Q: A tyrosine juts from a helix of small ribosomal subunit protein uS7c, with arginines close beside it. This eukaryotic protein is the target of a 65-residue minibinder.

The target sequence is: MSRRGTAENKIQKSDPIYRNRVVNMLINHIMKHGKKALAYRIFYRALKRIQQKTGQKNPLHVLREAVLEVTPKIAVKARRVSGSIQQVPIEIKSAQGKALAIRWLLVASRKRPGQNMAFKLSSELVDAAKGRGDAIRKKEETKKMAEANRTRAHSR

The starting binder is: SEWREYLESAGTESGRLLAAFMALVEAFEFGLNPREVFREMAKYLNERNRRRLRDFYREFEEEDQ

This is the structural model for those sequences.
């Protein structure tokens, strides 16, 4: 009787180290003005709103899914080739990708209408976890740019 | 409630500090005796992180200005 293998490969059920790392990165990006207490208050309120919107007992699951959905695996980098600047596709390492995802999520949140940052952040995170929102659009634009530059490299 | 689950599952000093920060936010948000929460959470922290928790506590007091 086989009983293990498949579900364990995809999910760390209780991985406080990963969870804490993502939370700390998010807090640092909220904390533009050096007020840690304010950033944590915004984050706490955002988590409560996610819980209300989704019914999830652990809203940090939604945060994790949002970051995973927005994390890019490929982008473009400007490089000098024979005196001219070209956009060249590059692979994005996991740590760099998560940092980009968190930045894109916060930028997208701030663009949302309204004055309540906790509401805007919660809305973007719920949407991103479902594959929607401006952060997802930014990831898809980045992917399309990388694909376009591969096609141009082909046409010498 | 949910911060106790964090604390029980936290195998690291940074995890315990995160739980302490969130417990204090909850206490201040709902008026649940933040000083008592600070005292209880500080028991789980080393001296460095206890100082960080105290600085964090003071930030909340300033924010209420």
């Amino acid at each position: 009787m086989s009983r293990r293998g498949t579900a364990e490969n995809k999910i760390q059920k209780s991985d406080p180290i990963y969870r804490n790392r993502v939370v700390n990165m998010l807090i640092n990006h909220i904390m533009k003005h050096g007020k840690k207490a304010l950033a944590y208050r915004i984050f706490y309120r955002a988590l409560k709103r996610i819980q209300q919107k989704t019914g999830q007992k652990n809203p940090l699951h939604v945060l994790r899914e949002a970051v995973l959905e927005v994390t890019p695996k490929i982008a473009v980098k400007a490089r000098r080739v024979s005196g001219s600047i070209q956009q060249v596709p590059i692979e994005i390492k996991s740590a760099q990708g998560k940092a980009l995802a968190i930045r894109w999520l916060l930028v997208a949140s701030r663009k949302r209408p309204g004055q309540n940052m906790a509401f805007k952040l919660s809305s973007e995170l719920v949407d991103a976890a479902k594959g929607r929102g401006d952060a997802i659009r930014k990831k898809e634009e980045t992917k399309k740019m990388a694909e376009a530059n591969r096609t141009r490299a082909h046409s010498r | 409630s949910e911060w106790r689950e964090y604390l029980e599952s936290a195998g690291t000093e940074s995890g315990r500090l995160l739980a302490a920060f969130m417990a204090l936010v909850e206490a201040f948000e709902f008026g649940l005796n933040p000083r008592e929460v600070f005292r209880e959470m500080a028991k789980y922290l080393n001296e460095r992180n206890r100082r960080r928790l105290r600085d964090f506590y003071r930030e909340f007091e300033e924010e209420d200005q």

How do the two meet?

A: That tyrosine is the target's Tyr44. The binder's helix 2 lies across it and the neighbouring Tyr40, helix 4 covers target residues Lys36, Ala37, Leu38 and Arg41, and helix 1 reaches target Arg19. All the structures and binding effects here are computed predictions rather than measurements. Each variant is compared with its parent, the best design up to that point.

Q: What happens with E26L, in helix 2?

A: The binder's Glu26 lies against target Tyr44 and hydrogen-bonds to it. Leucine is predicted to diminish binding sharply. No reliable bound structure emerges, so the reason is an inference: leucine can supply nonpolar contact, but cannot pair with a tyrosine hydroxyl.

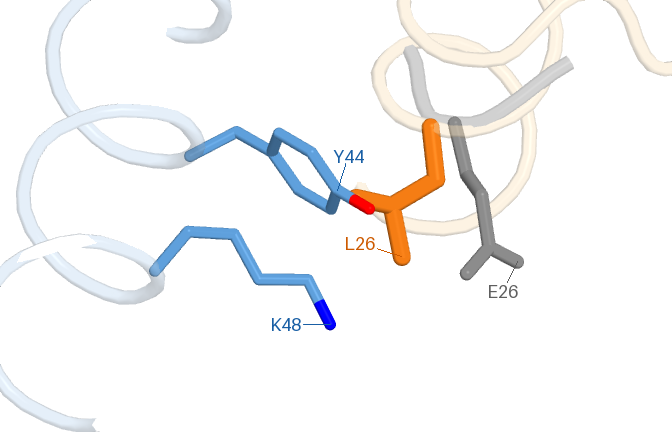
E26L is overlaid on the parent's pose near target Tyr44 and Lys48, with the old side chain gray, the new one orange and target residues blue. Here and below, any dashes link polar atoms that lie close in one sampled model; the discussion ignores those that don't recur across predictions.

Q: What about F21I/F60R?

A: Binder Phe21 rests on target Tyr40, and Phe60, in helix 4, on target Ala37 and Arg41. The variant is far inferior by the score, and its placement is uncertain. A new arginine might repel Arg41, though the two substitutions cannot be judged separately.

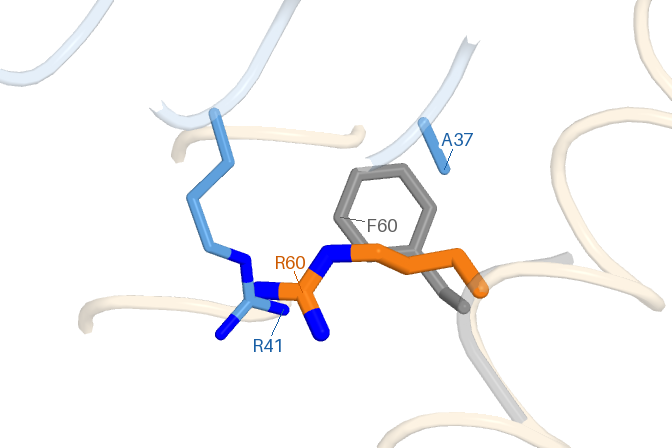
F60R is superimposed on the parent's pose beside target Ala37 and Arg41.

Q: And with a different partner, as S9M/F21I?

A: Ser9, in the binder's helix 1, has no consistent target contact, while Phe21 meets target Tyr40. Predicted binding is reduced, with no dependable structure to explain why. Both variants containing Ile21 lose ground, which casts suspicion on it, but neither isolates it.

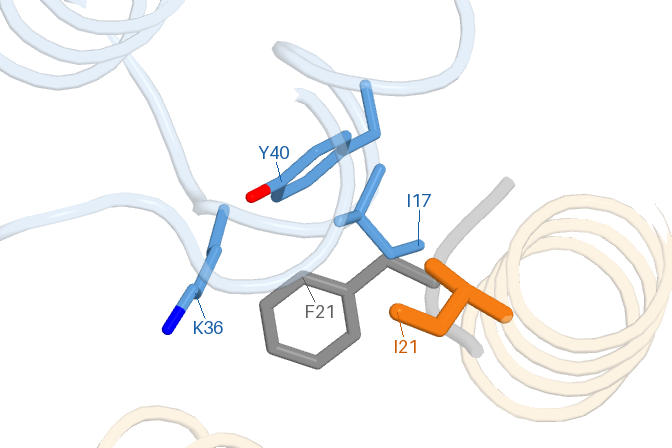
F21I is shown with target Ile17, Lys36 and Tyr40.

Q: How does V25L fare?

A: The binder's Val25 touches both target tyrosines, Tyr40 and Tyr44. Leucine is predicted to be severely damaging. The complex cannot be modelled with confidence, but the space by those rings may be too tight for a longer side chain.

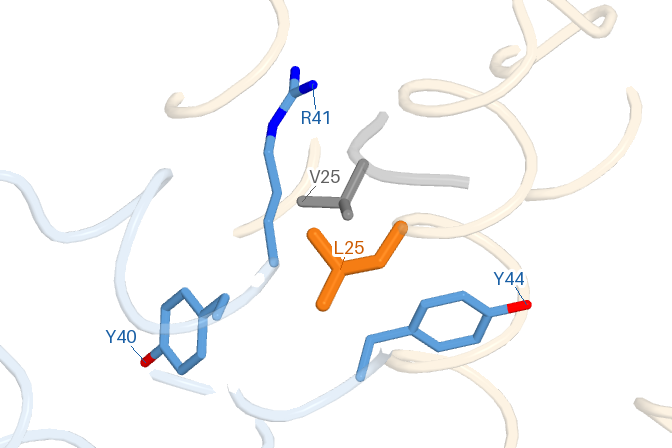
V25L appears among target Tyr40, Arg41 and Tyr44.

Q: What does F60L do?

A: It replaces the binder ring that lies against target Ala37 and Arg41. The modelled interaction gets stronger, and this variant becomes the parent. Leu60 keeps the Ala37 contact, so a smaller nonpolar side chain perhaps fits this spot more comfortably.

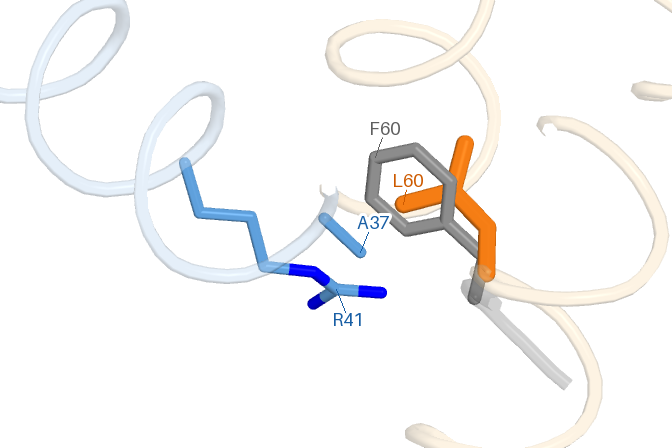
F60L is drawn next to target Ala37 and Arg41.

Q: On that parent, what comes of F21W/F56N?

A: Binder Phe21 now contacts target Lys36 and Tyr40, and binder Phe56 covers those two plus Ala37. Predicted binding is greatly reduced, and no convincing pose is found. Tryptophan may crowd the shared patch, asparagine may leave it poorly covered, or both.

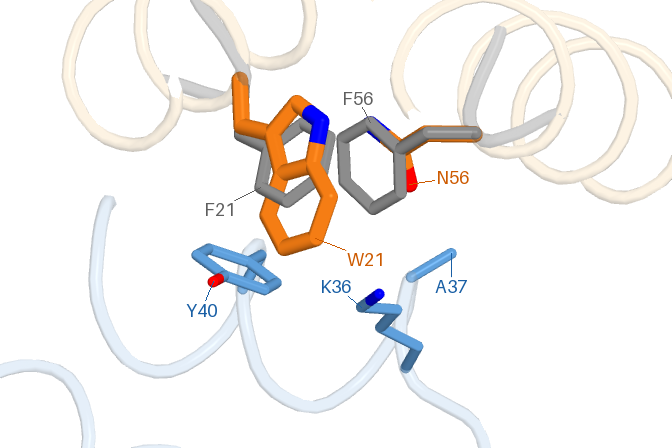
F21W/F56N is laid over the parent's pose with target Lys36, Ala37 and Tyr40.

Q: And E26I?

A: In this parent, Glu26 leans on target Tyr44 without the hydrogen bond. Isoleucine is far inferior by the score and leaves the binding mode unresolved. Since leucine also fares badly, the position seems to prefer a polar or acidic side chain, for reasons that may go beyond that bond, such as the target's positive charge nearby.

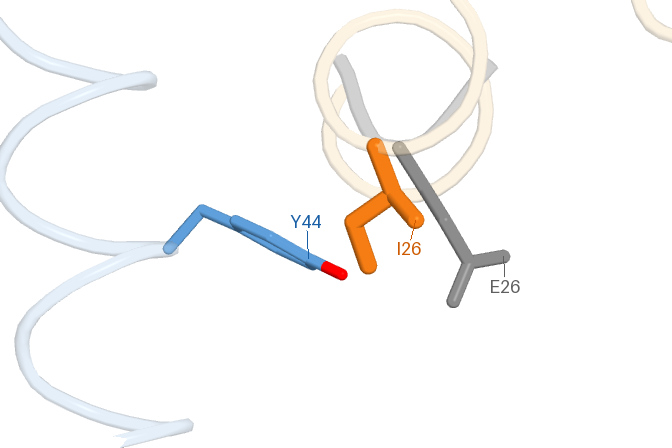
E26I is placed on the parent's pose beside target Tyr44.

Q: What is the effect of E59I, in helix 4?

A: The binder's Glu59 hydrogen-bonds to the backbone of target Lys36 and Ala37, and also rests against Ala37. The modelled interaction gets much weaker. There is no trustworthy structure, but a carboxylate suits the free backbone NH groups at the start of a helix, and isoleucine's inability to bond to them is a plausible cause.

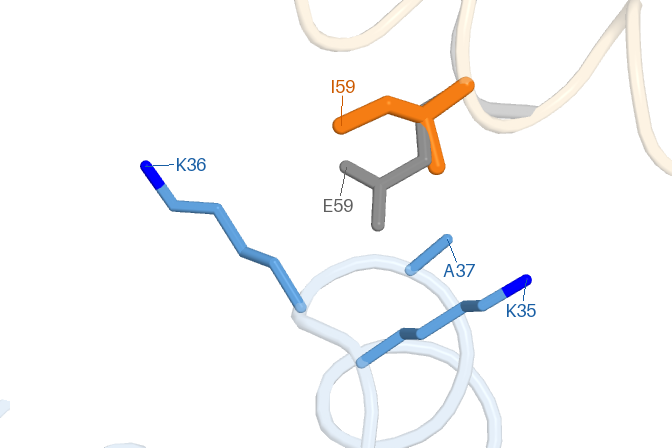
E59I is overlaid on the parent's pose near target Lys35, Lys36 and Ala37.

Q: How about V25I/F28D?

A: Binder Val25 sits against target Tyr40, Arg41 and Tyr44, whereas binder Phe28 only grazes Arg41. The pair is predicted to diminish binding greatly, and its position on the target is unclear. Crowding at position 25 would agree with V25L, but aspartate, a poor helix former, could also unsettle helix 2.

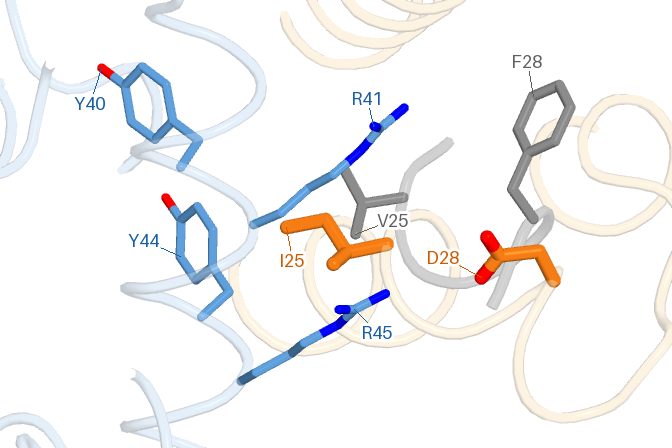
V25I/F28D is shown with target Tyr40, Arg41, Tyr44 and Arg45.

Q: What does D64E change?

A: The binder's Asp64 forms a salt bridge with target Arg41. Glutamate is inferior by the score. It makes the same salt bridge, so the contacts do not account for the difference.

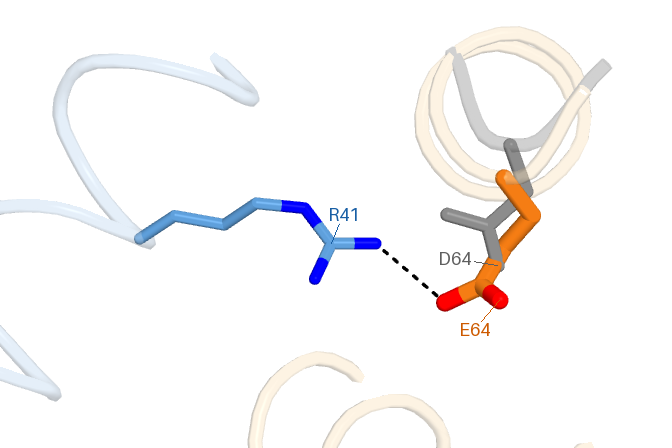
D64E is drawn beside target Arg41.

Q: What follows from F21M/F30E?

A: Both are helix 2 rings of the binder, Phe21 against target Lys36 and Tyr40, and Phe30 against target Tyr44. The pair is predicted to boost binding greatly, and joins F60L in the new parent. Met21 stays on Tyr40, while Glu30 hydrogen-bonds to Tyr44. Binder Glu29 gains close contact with target Tyr44 and Arg45, and binder Trp3 leaves Tyr44. A flexible methionine may settle more easily, and glutamate may suit the tyrosine hydroxyl and its basic surroundings, but neither can be credited alone.

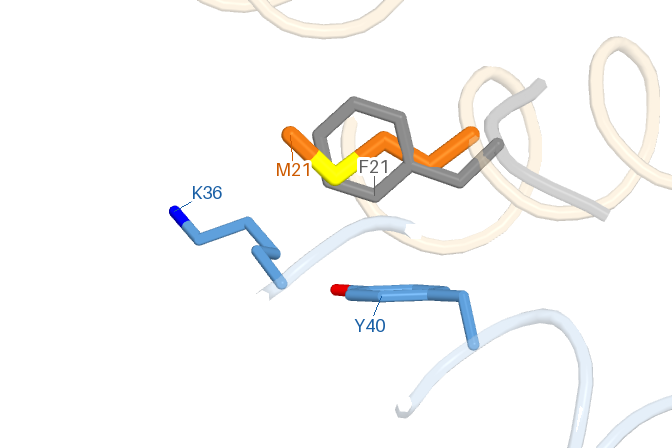
F21M appears with target Lys36 and Tyr40.

Q: Over in helix 1, what about Y6H?

A: Binder Tyr6 contacts the target's Arg19, Asn20 and Leu60, with a hydrogen bond to Asn20. Predicted binding is essentially unchanged, so the parent stays. His6 makes a backbone hydrogen bond with Arg19, and touches and hydrogen-bonds to target Asn58. Binder Trp3 picks up target Tyr44 and Pro59, binder Leu7 gains a backbone hydrogen bond with Asn20, and binder Thr12 loses target Ile17. These exchanges seem to cancel out.

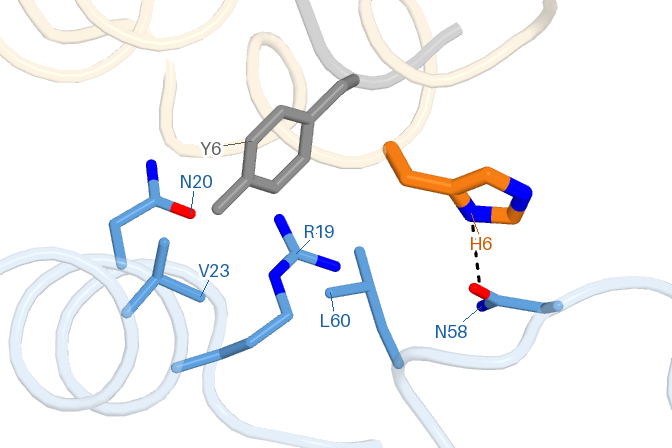
Y6H is shown among target Arg19, Asn20, Val23, Asn58 and Leu60.

Q: And E2I?

A: The binder's Glu2 only brushes target Lys48. Isoleucine is predicted to be advantageous and is carried forward. Ile2 nestles against the target's Asn58, Pro59 and Leu60, and binder Trp3 reaches that leucine too. The gain probably comes from covering a largely nonpolar patch that suits glutamate poorly.

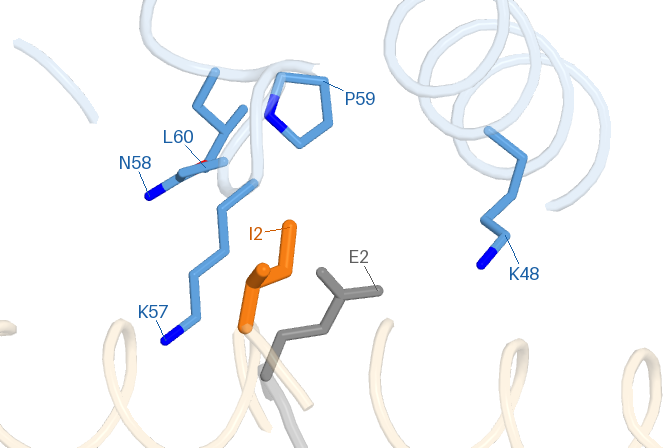
E2I is drawn with target Lys48, Lys57, Asn58, Pro59 and Leu60.

Q: How does A10W/M22V compare?

A: Binder Ala10 makes glancing contact with target Pro16 and Arg19, while binder Met22 lies among target Tyr40, Phe43 and Tyr44. The variant is predicted to be highly damaging, and yields no credible bound arrangement. Valine may be too short to reach across those rings, or tryptophan too large for alanine's place.

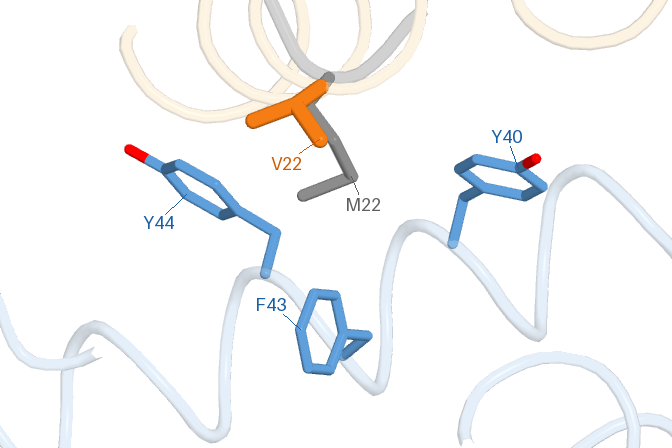
M22V is superimposed on the parent's pose by target Tyr40, Phe43 and Tyr44.

Q: What happens with D64K?

A: Binder Asp64 still has its salt bridge to target Arg41. Lysine is predicted to be tolerated, about level with the parent, and is not kept. It scarcely reaches Arg41, while binder Tyr6 gains a backbone hydrogen bond with target Arg19. This salt bridge therefore looks dispensable, although why lysine is accepted when glutamate is disfavoured in an earlier parent remains unexplained.

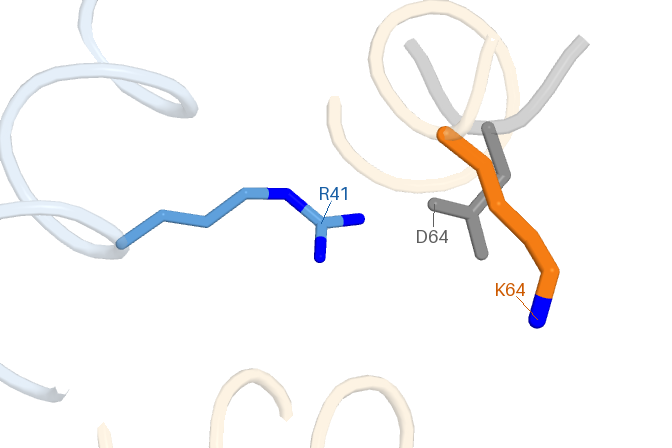
D64K is shown next to target Arg41.

Q: And M21Q?

A: In the current parent, Met21 touches target Lys36 and Tyr40. Predicted binding is about unchanged, and methionine stays. Gln21 lies against Tyr40 and hydrogen-bonds to it, perhaps offsetting the lost Lys36 contact. A flexible, unbranched shape may matter more here than being nonpolar.

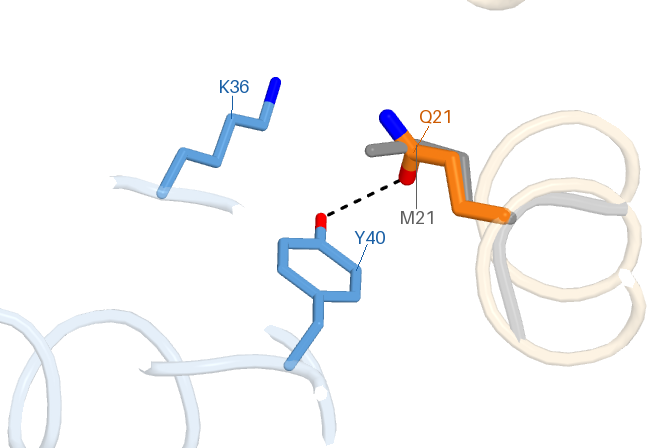
M21Q appears beside target Lys36 and Tyr40.

Q: Which design ranks highest overall?

A: The one carrying E2I/F21M/F30E/F60L, which is far superior to the start by the score and has a confidently predicted interface.

Its sequence is: SIWREYLESAGTESGRLLAAMMALVEAFEEGLNPREVFREMAKYLNERNRRRLRDFYRELEEEDQ

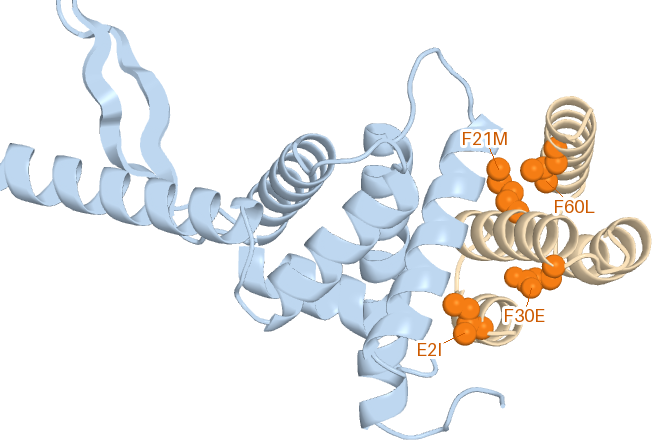
The whole final complex shows the target in pale blue and the binder in pale orange, with side chains that differ from the start as orange spheres.

Q: So what does this target want from a binder?

A: The predictions favour a closely fitted nonpolar centre with an acidic border. Binder Leu18, Met21, Met22, Val25 and Phe56 surround target Tyr40, with Met22 and Val25 also reaching Tyr44. Position 25 does best with compact valine, and position 21 with flexible methionine or glutamine. Along the border, binder Glu26 and Glu30 meet target Tyr44, binder Glu29 pairs with target Arg41 and Arg45, and binder Glu63 pairs with Arg41.

Further out, the models favour leucine at binder position 60, against target Ala37, and a nonpolar residue such as isoleucine at position 2, which joins Trp3 on the target's Leu60. There is some latitude for histidine at binder position 6 and lysine at 64, though glutamate at 64 is disfavoured.

The predictions argue against replacing binder Glu26 or Glu59 with branched nonpolar residues, and against enlarging Val25. More tentatively, because the evidence comes from paired substitutions, they advise against isoleucine or tryptophan at 21, shortening Met22, making position 56 small and polar, or placing an arginine at 60 beside the target's Arg41.